Mutating a nanobody against inosine/xanthosine triphosphatase

An aspartate on a surface loop, with a phenylalanine and a tryptophan just after it in the chain, marked the site this nanobody (VHH) faced on inosine/xanthosine triphosphatase. All structures and binding changes below were computed, with a prediction model rating each variant's interface, and none was measured.

Target sequence: MHQVISATTNPAKIQAILQAFEEIFGEGSCHITPVAVESGVPEQPFGSEETRAGARNRVDNARRLHPQADFWVAIEAGIDDDATFSWVVIDNGVQRGEARSGHAAAARRHSRQSPPGRSAWPGDVPLYRY

Starting nanobody: EVQLVESGGGLVKPGGSLRLSCAASGFTSVPKLMAWFRQAPGKEREFVSAINSFGFTNYADSVKGRFTISRDNAKNSLYLQMNSLRAEDTAVYYCAAAAYNGGDVEDPDTFDYWGQGTLVTVSS

The predicted pose of the binder on its target:
């Protein structure tokens, strides 16, 4: 049983995390524990970099507070000129993956690209508009 | 009692290769993190590479592309394949393990268990 910390308590985001992890590890393989942590950015982040920072901070804080887990995941939703998007950050203890998502970004996730010098994990998290 | 026992160290010429092994025993389940650290004379112990129980890896910049960490969970063993060795790789190499996955792998305090070390000497 893989222990996954969701650094958000939003039910839709928690279900998205569970669905993505079960697609990778199999049904019933993961336990998601939601935790409330600070993002260090406004509740409604504006722009891609502020939203990315929020997701990173949530993962950092969740990992510090719950070091016993296997994965730490944050999904931070943001707005950029009336468009919505999300940043996803996932940490597995040895690597950290980050991806920006929207409907177009989710379609592009069929590509199995990794950043140079790092593996994105899990880089194929299915994301829906939030 | 948990034990980590390193082997495979020795004397090798620059450009050569060595493979280090670490046999782990006494764990009730496979450790979530395993790592190699090294300590050269007069220097602090430094991070070389880490691997989690799923096989994801991390490497110090100085060894990327030359060293490969691996583990065999069935044998509870950790390995380090060292290629293109350089004089600066001369050190005592330590196997380390942690039951938990939340610590900074570059921080030696993350790891609860340590081996005795095996000496690697890279010299003409």
């Amino acid at each position: 049983m893989h222990q996954v910390i969701s650094a958000t308590t939003n039910p839709a985001k928690i279900q998205a995390i569970l669905q993505a992890f079960e697609e990778i590890f199999g049904e019933g393989s993961c336990h998601i524990t939601p935790v409330a942590v600070e993002s260090g950015v406004p509740e409604q982040p504006f722009g891609s970099e502020e939203t990315r920072a929020g997701a990173r901070n949530r993962v950092d804080n969740a990992r510090r507070l719950h070091p016993q887990a296997d994965f730490w995941v944050a999904i931070e939703a943001g707005i950029d000129d009336d468009a919505t998007f999300s940043w996803v950050v996932i940490d597995n203890g040895v690597q950290r993956g980050e991806a920006r998502s929207g409907h177009a970004a989710a379609a592009r996730r069929h590509s199995r690209q990794s950043p140079p010098g790092r593996s994105a994990w899990p880089g194929d998290v299915p994301l829906y508009r939030y | 009692e948990v034990q980590l026992v390193e082997s495979g160290g020795g004397l090798v010429k620059p450009g050569g290769s060595l493979r280090l092994s670490c046999a782990a025993s006494g764990f009730t389940s496979v450790p979530k993190l395993m790592a190699w650290f090294r300590q050269a004379p007069g220097k602090e112990r430094e991070f070389v590479s880490a691997i989690n129980s799923f096989g994801f890896t991390n490497y110090a910049d100085s060894v990327k592309g030359r060293f490969t960490i691996s583990r065999d969970n069935a044998k509870n063993s950790l390995y380090l394949q060292m290629n293109s060795l350089r004089a600066e790789d001369t050190a005592v190499y330590y196997c380390a393990a942690a039951a938990y996955n939340g610590g900074d792998v570059e921080d030696p305090d993350t790891f609860d268990y340590w081996g005795q070390g095996t000496l690697v000497t890279v010299s003409s």

Numbering runs sequentially along each chain, without an antibody scheme. In the starting model that aspartate, D70, formed a salt bridge with K32 in the binder's CDR1. CDR2 lay against target H2, F71, W121 and the loop from N92 to Q95, while CDR3 reached R63 and the stretch from P67 to W72. Each candidate was compared with the parent, meaning the best design at that point.

F56I, in CDR2, left predicted binding about the same. The phenylalanine had rested against target N92, Q95 and W121, whereas isoleucine met N92, V94 and Y128. Binder N101 gained contact with target G93 but lost its hydrogen bonds to the D70 and N92 backbone, and binder G102 lost its bond to target R63. The new packing may have offset those losses, but the parent stayed.

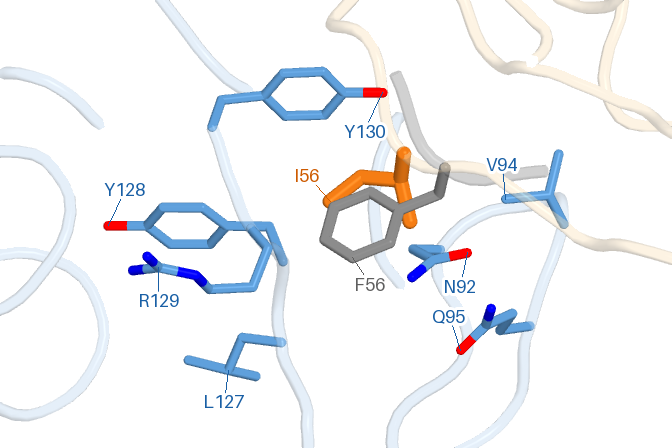
F56I near target N92, V94, Q95 and Y128, with the old side chain gray, the new one orange and target residues blue. Throughout, dashed lines are the polar contacts of just the one model drawn; the description keeps to bonds found in a majority of the models.

F56H was predicted to impair binding. The histidine could not be placed reliably, so what replaced the contacts with target N92, Q95 and W121 was unclear. A smaller, more polar ring may have been a poor substitute for phenylalanine's nonpolar face.

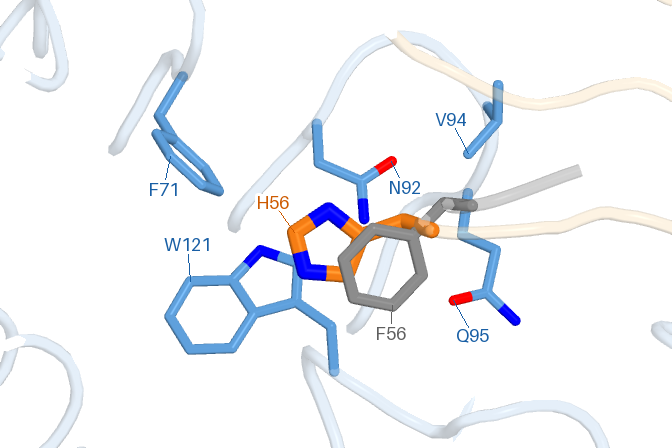
F56H beside target F71, N92, Q95 and W121.

F54L, also in CDR2, was predicted to improve binding. Phenylalanine had touched target H2, D70 and F71, and leucine kept H2 and F71 while dropping D70. A compact aliphatic group perhaps fitted those strand residues without crowding the charged aspartate. This candidate became the parent.

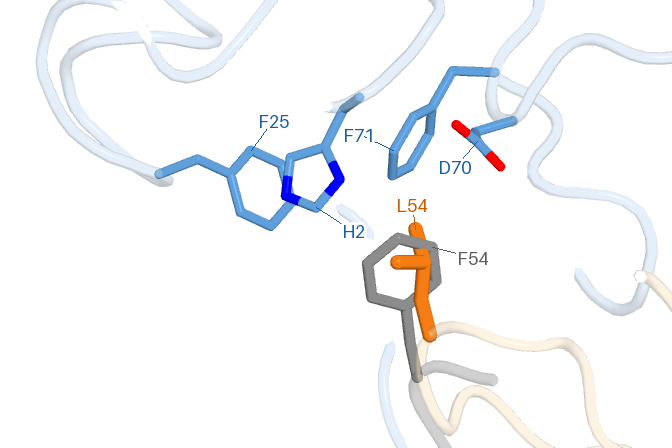
F54L with target H2, F25, D70 and F71.

In CDR3, D104R outperformed the parent in silico and was carried forward. The aspartate had only grazed target R63, and the arginine found no lasting partner. Binder G102 also lost its backbone hydrogen bonds to target R63 and P67, so the direct contacts did not explain the gain. Reversing the charge may have changed how the loop settled.

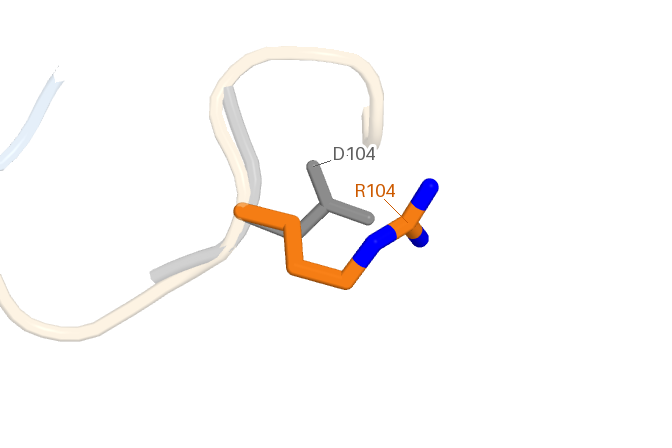
D104R with the old binder laid onto the new pose and no target residue close enough to draw.

T57V, in CDR2, made no appreciable difference to predicted binding. Threonine and valine both hydrogen-bonded to target Q95 through their backbone, which suggested that the threonine hydroxyl was dispensable. The parent kept T57.

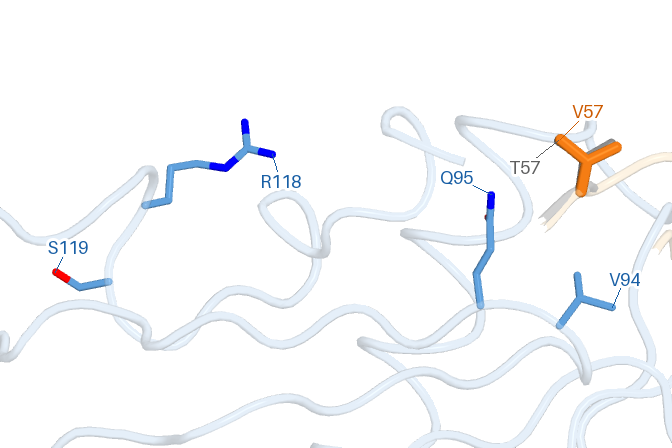
T57V near target V94, Q95, R118 and S119.

The CDR1 mutation K32S was predicted to diminish binding. In the parent, the lysine paired with target D70 and donated a hydrogen bond to the Q68 backbone. Serine held no stable contact, and binder Y100 also came away from target P67. Short and uncharged, serine probably lacked both the reach and the positive charge that suited this loop.

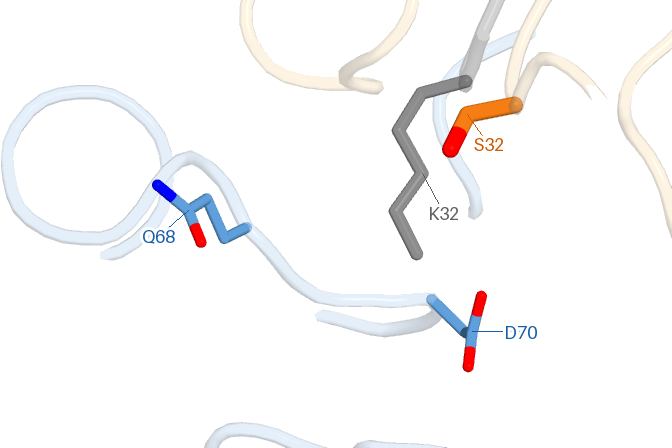
K32S opposite target Q68 and D70.

F56A underperformed in silico. In the current parent, the phenylalanine lay against target F25, F71 and N92, while alanine touched only Y128. A methyl group presumably could not cover the aromatic patch as the ring had.

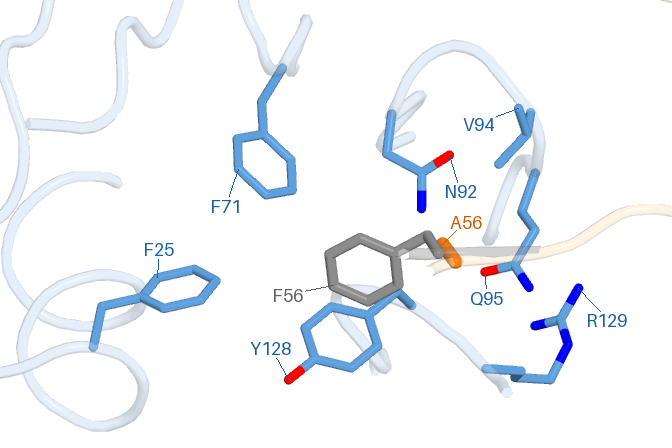
F56A among target F25, F71, N92 and Y128.

With T57M, predicted binding was essentially unchanged. The backbone hydrogen bond to target Q95 persisted, and the longer, flexible side chain picked up no contact of its own.

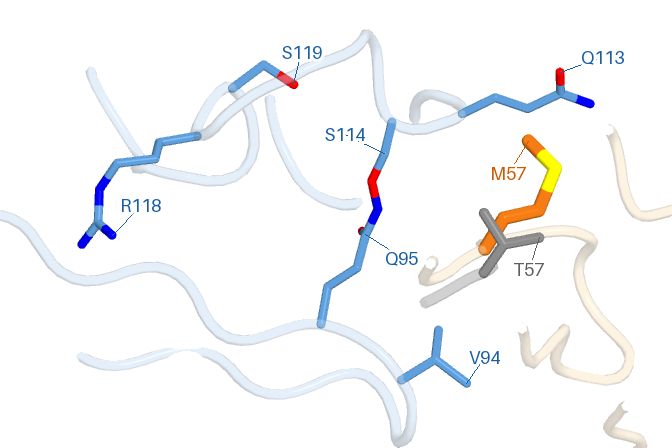
T57M with target V94, Q95, Q113 and R118.

N101D, in CDR3, was predicted to impair binding severely. In the parent, the asparagine's backbone bonded to target R63 and the P67 backbone, while its side chain bonded to the A69 backbone and the residue nestled against W72 and G93. Aspartate kept the R63 bond and the packing but lost the bonds to P67 and A69. The two residues are nearly the same shape, so chemistry was the likely cause. An amide can donate a hydrogen bond to a backbone carbonyl, whereas a carboxylate cannot, and its charge is costly to bury.

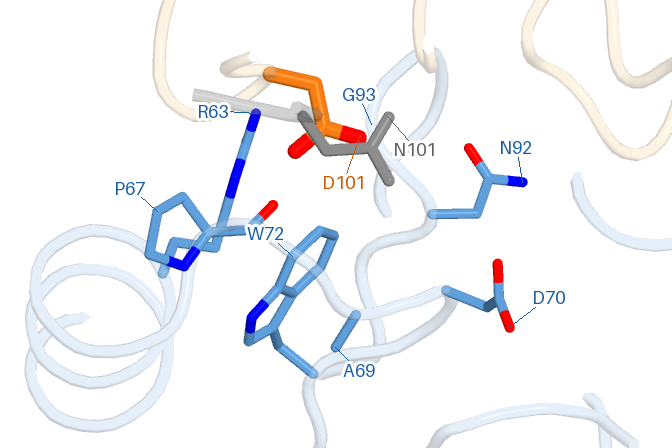
N101D amid target R63, P67, A69, W72 and G93.

F56P underperformed the parent by a wide margin in silico. Proline left target F25 and F71 and sat against N92, Q95 and Y128. CDR3 shifted too: N101 traded its bonds to target P67 and A69 for the D70 and N92 backbone, G102 regained target R63, and Y100 lost target P67. Proline both removes the aromatic ring and constrains the backbone, and either effect could have disturbed the fit.

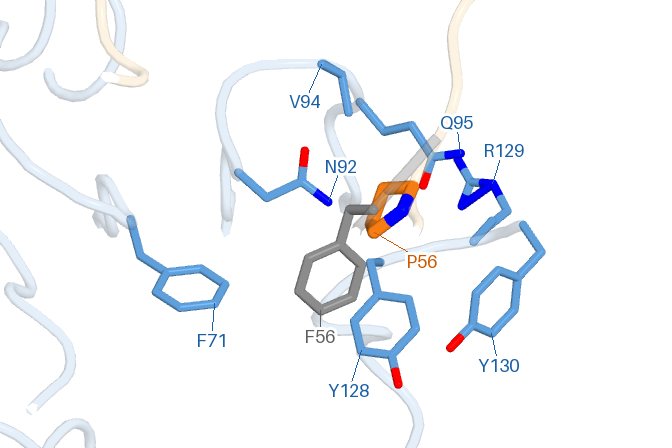
F56P near target F71, N92, Q95 and Y128.

T57H performed about as well as the parent in silico. The backbone bond to target Q95 survived again, and although neighboring binder N58 stopped packing against target V94, that carried no evident cost.

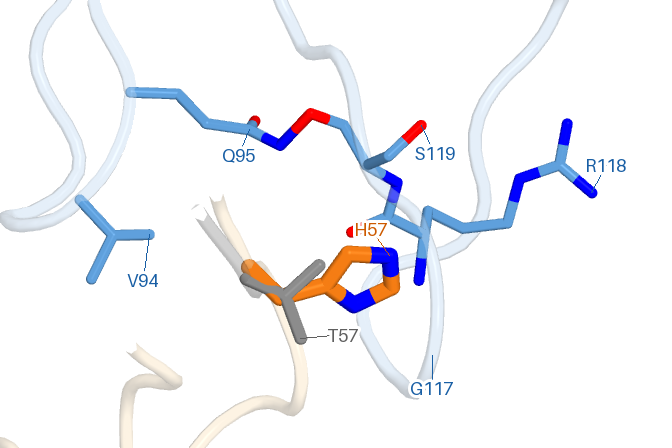
T57H beside target V94, Q95, G117 and R118.

Predicted binding also held level with N58M, in CDR2. Asparagine had both leaned on target V94 and hydrogen-bonded to its backbone, and methionine kept only the packing. Either that bond contributed little or a more hydrophobic contact with the valine made up for it. The mutation was not kept.

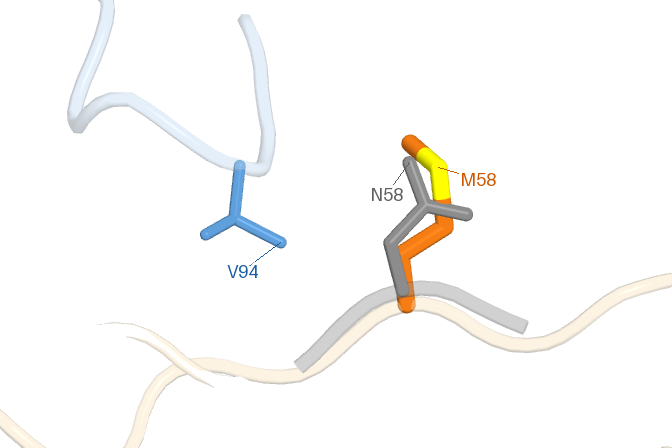
N58M next to target V94.

F56V was predicted to diminish binding sharply. The model gave no trustworthy placement to compare with phenylalanine's contacts at target F25, F71 and N92. Valine may have been too short, but size alone could not be the answer, since the smaller alanine had cost less. Nor could branching near the backbone, since isoleucine shares it and had been tolerated, albeit in an earlier parent.

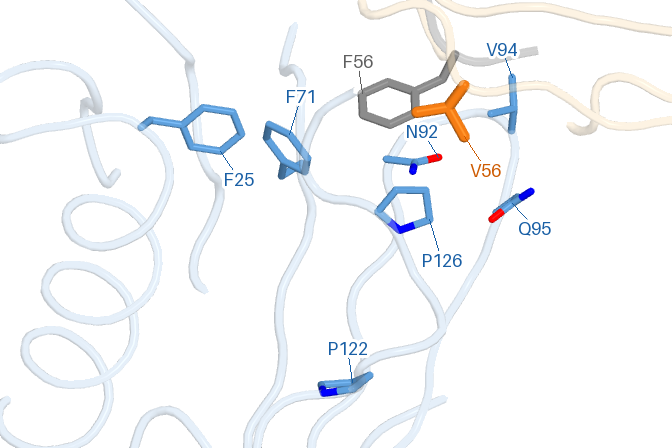
F56V with target F25, F71, N92 and V94.

T57R neither improved nor impaired predicted binding. Even a long, charged side chain left the backbone bond to target Q95 intact and added nothing, consistent with a position that worked through its main chain.

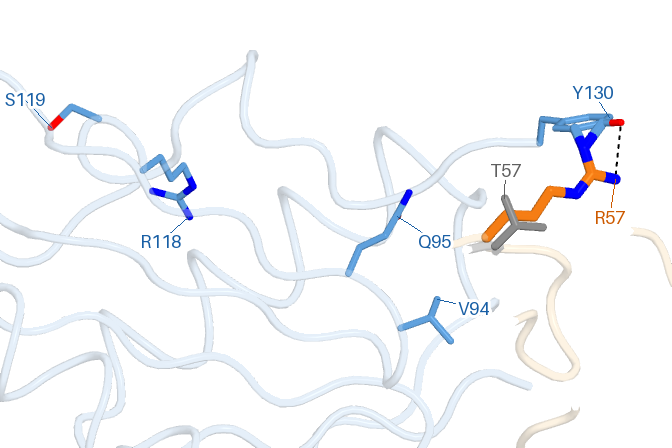
T57R near target V94, Q95, R118 and Y130.

F56G underperformed heavily in silico. The packing against target F25, F71 and N92 disappeared, and glycine merely brushed V94, R129 and Y130. Removing the side chain probably left the patch uncovered and may also have loosened CDR2.

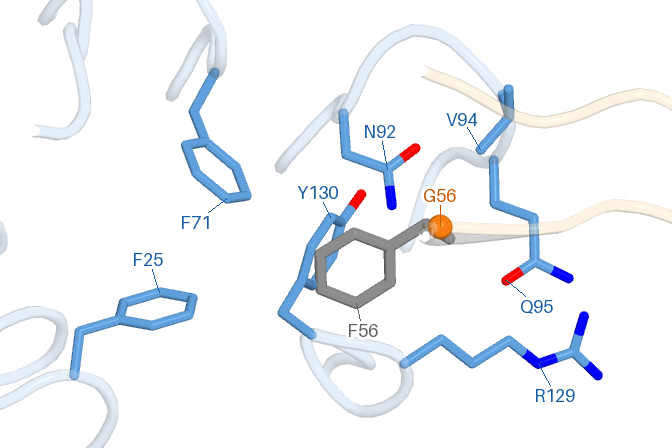
F56G among target F25, F71, V94, R129 and Y130.

Y100L, in CDR3, was predicted to boost binding and was kept. Leucine lay against target P67 and Q68 just as tyrosine had, so no new partner accounted for the gain. A smaller aliphatic side chain may simply have sat more comfortably against the proline ring.

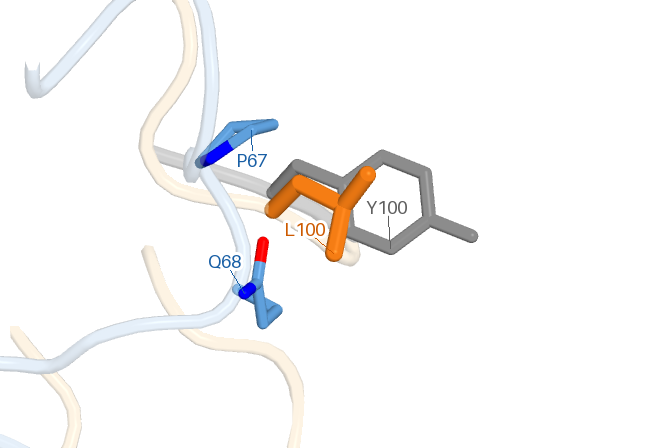
Y100L beside target P67 and Q68.

The best design overall combined F54L, D104R and Y100L. It far outperformed the starting nanobody in silico, and its interface was predicted with confidence.

Final nanobody: EVQLVESGGGLVKPGGSLRLSCAASGFTSVPKLMAWFRQAPGKEREFVSAINSLGFTNYADSVKGRFTISRDNAKNSLYLQMNSLRAEDTAVYYCAAAALNGGRVEDPDTFDYWGQGTLVTVSS

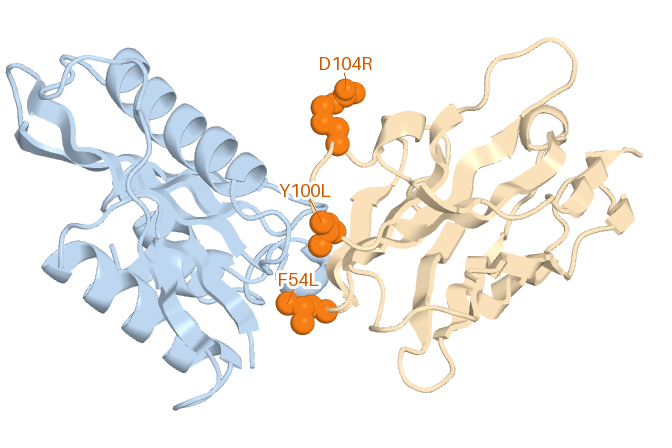
The final complex, with the target pale blue, the binder pale orange and the side chains of F54L, D104R and Y100L as orange spheres.

For this target, the predictions favored a binder that offered hydrogen-bond donors to the loop from P67 to D70. That meant a long, positive side chain at binder position 32, reaching target D70 and the Q68 backbone, and a neutral amide at 101, bonding to the A69 backbone beside W72. Around these they favored hydrophobic packing, with leucine at 54 against target H2 and F71, leucine at 100 against P67 and Q68, and a large nonpolar residue at 56. Phenylalanine there ended up against target N92 and Q95, and only isoleucine had matched it.

Arginine was preferred to aspartate at binder position 104, for reasons the contacts left open. Position 57 accepted every residue tried, and 58 accepted methionine. Binder N52, G103 and V105 also touched the target in the final model but went untested. The changes to avoid, according to the predictions, were serine at 32, a carboxylate at 101, and a small residue, histidine or proline at 56.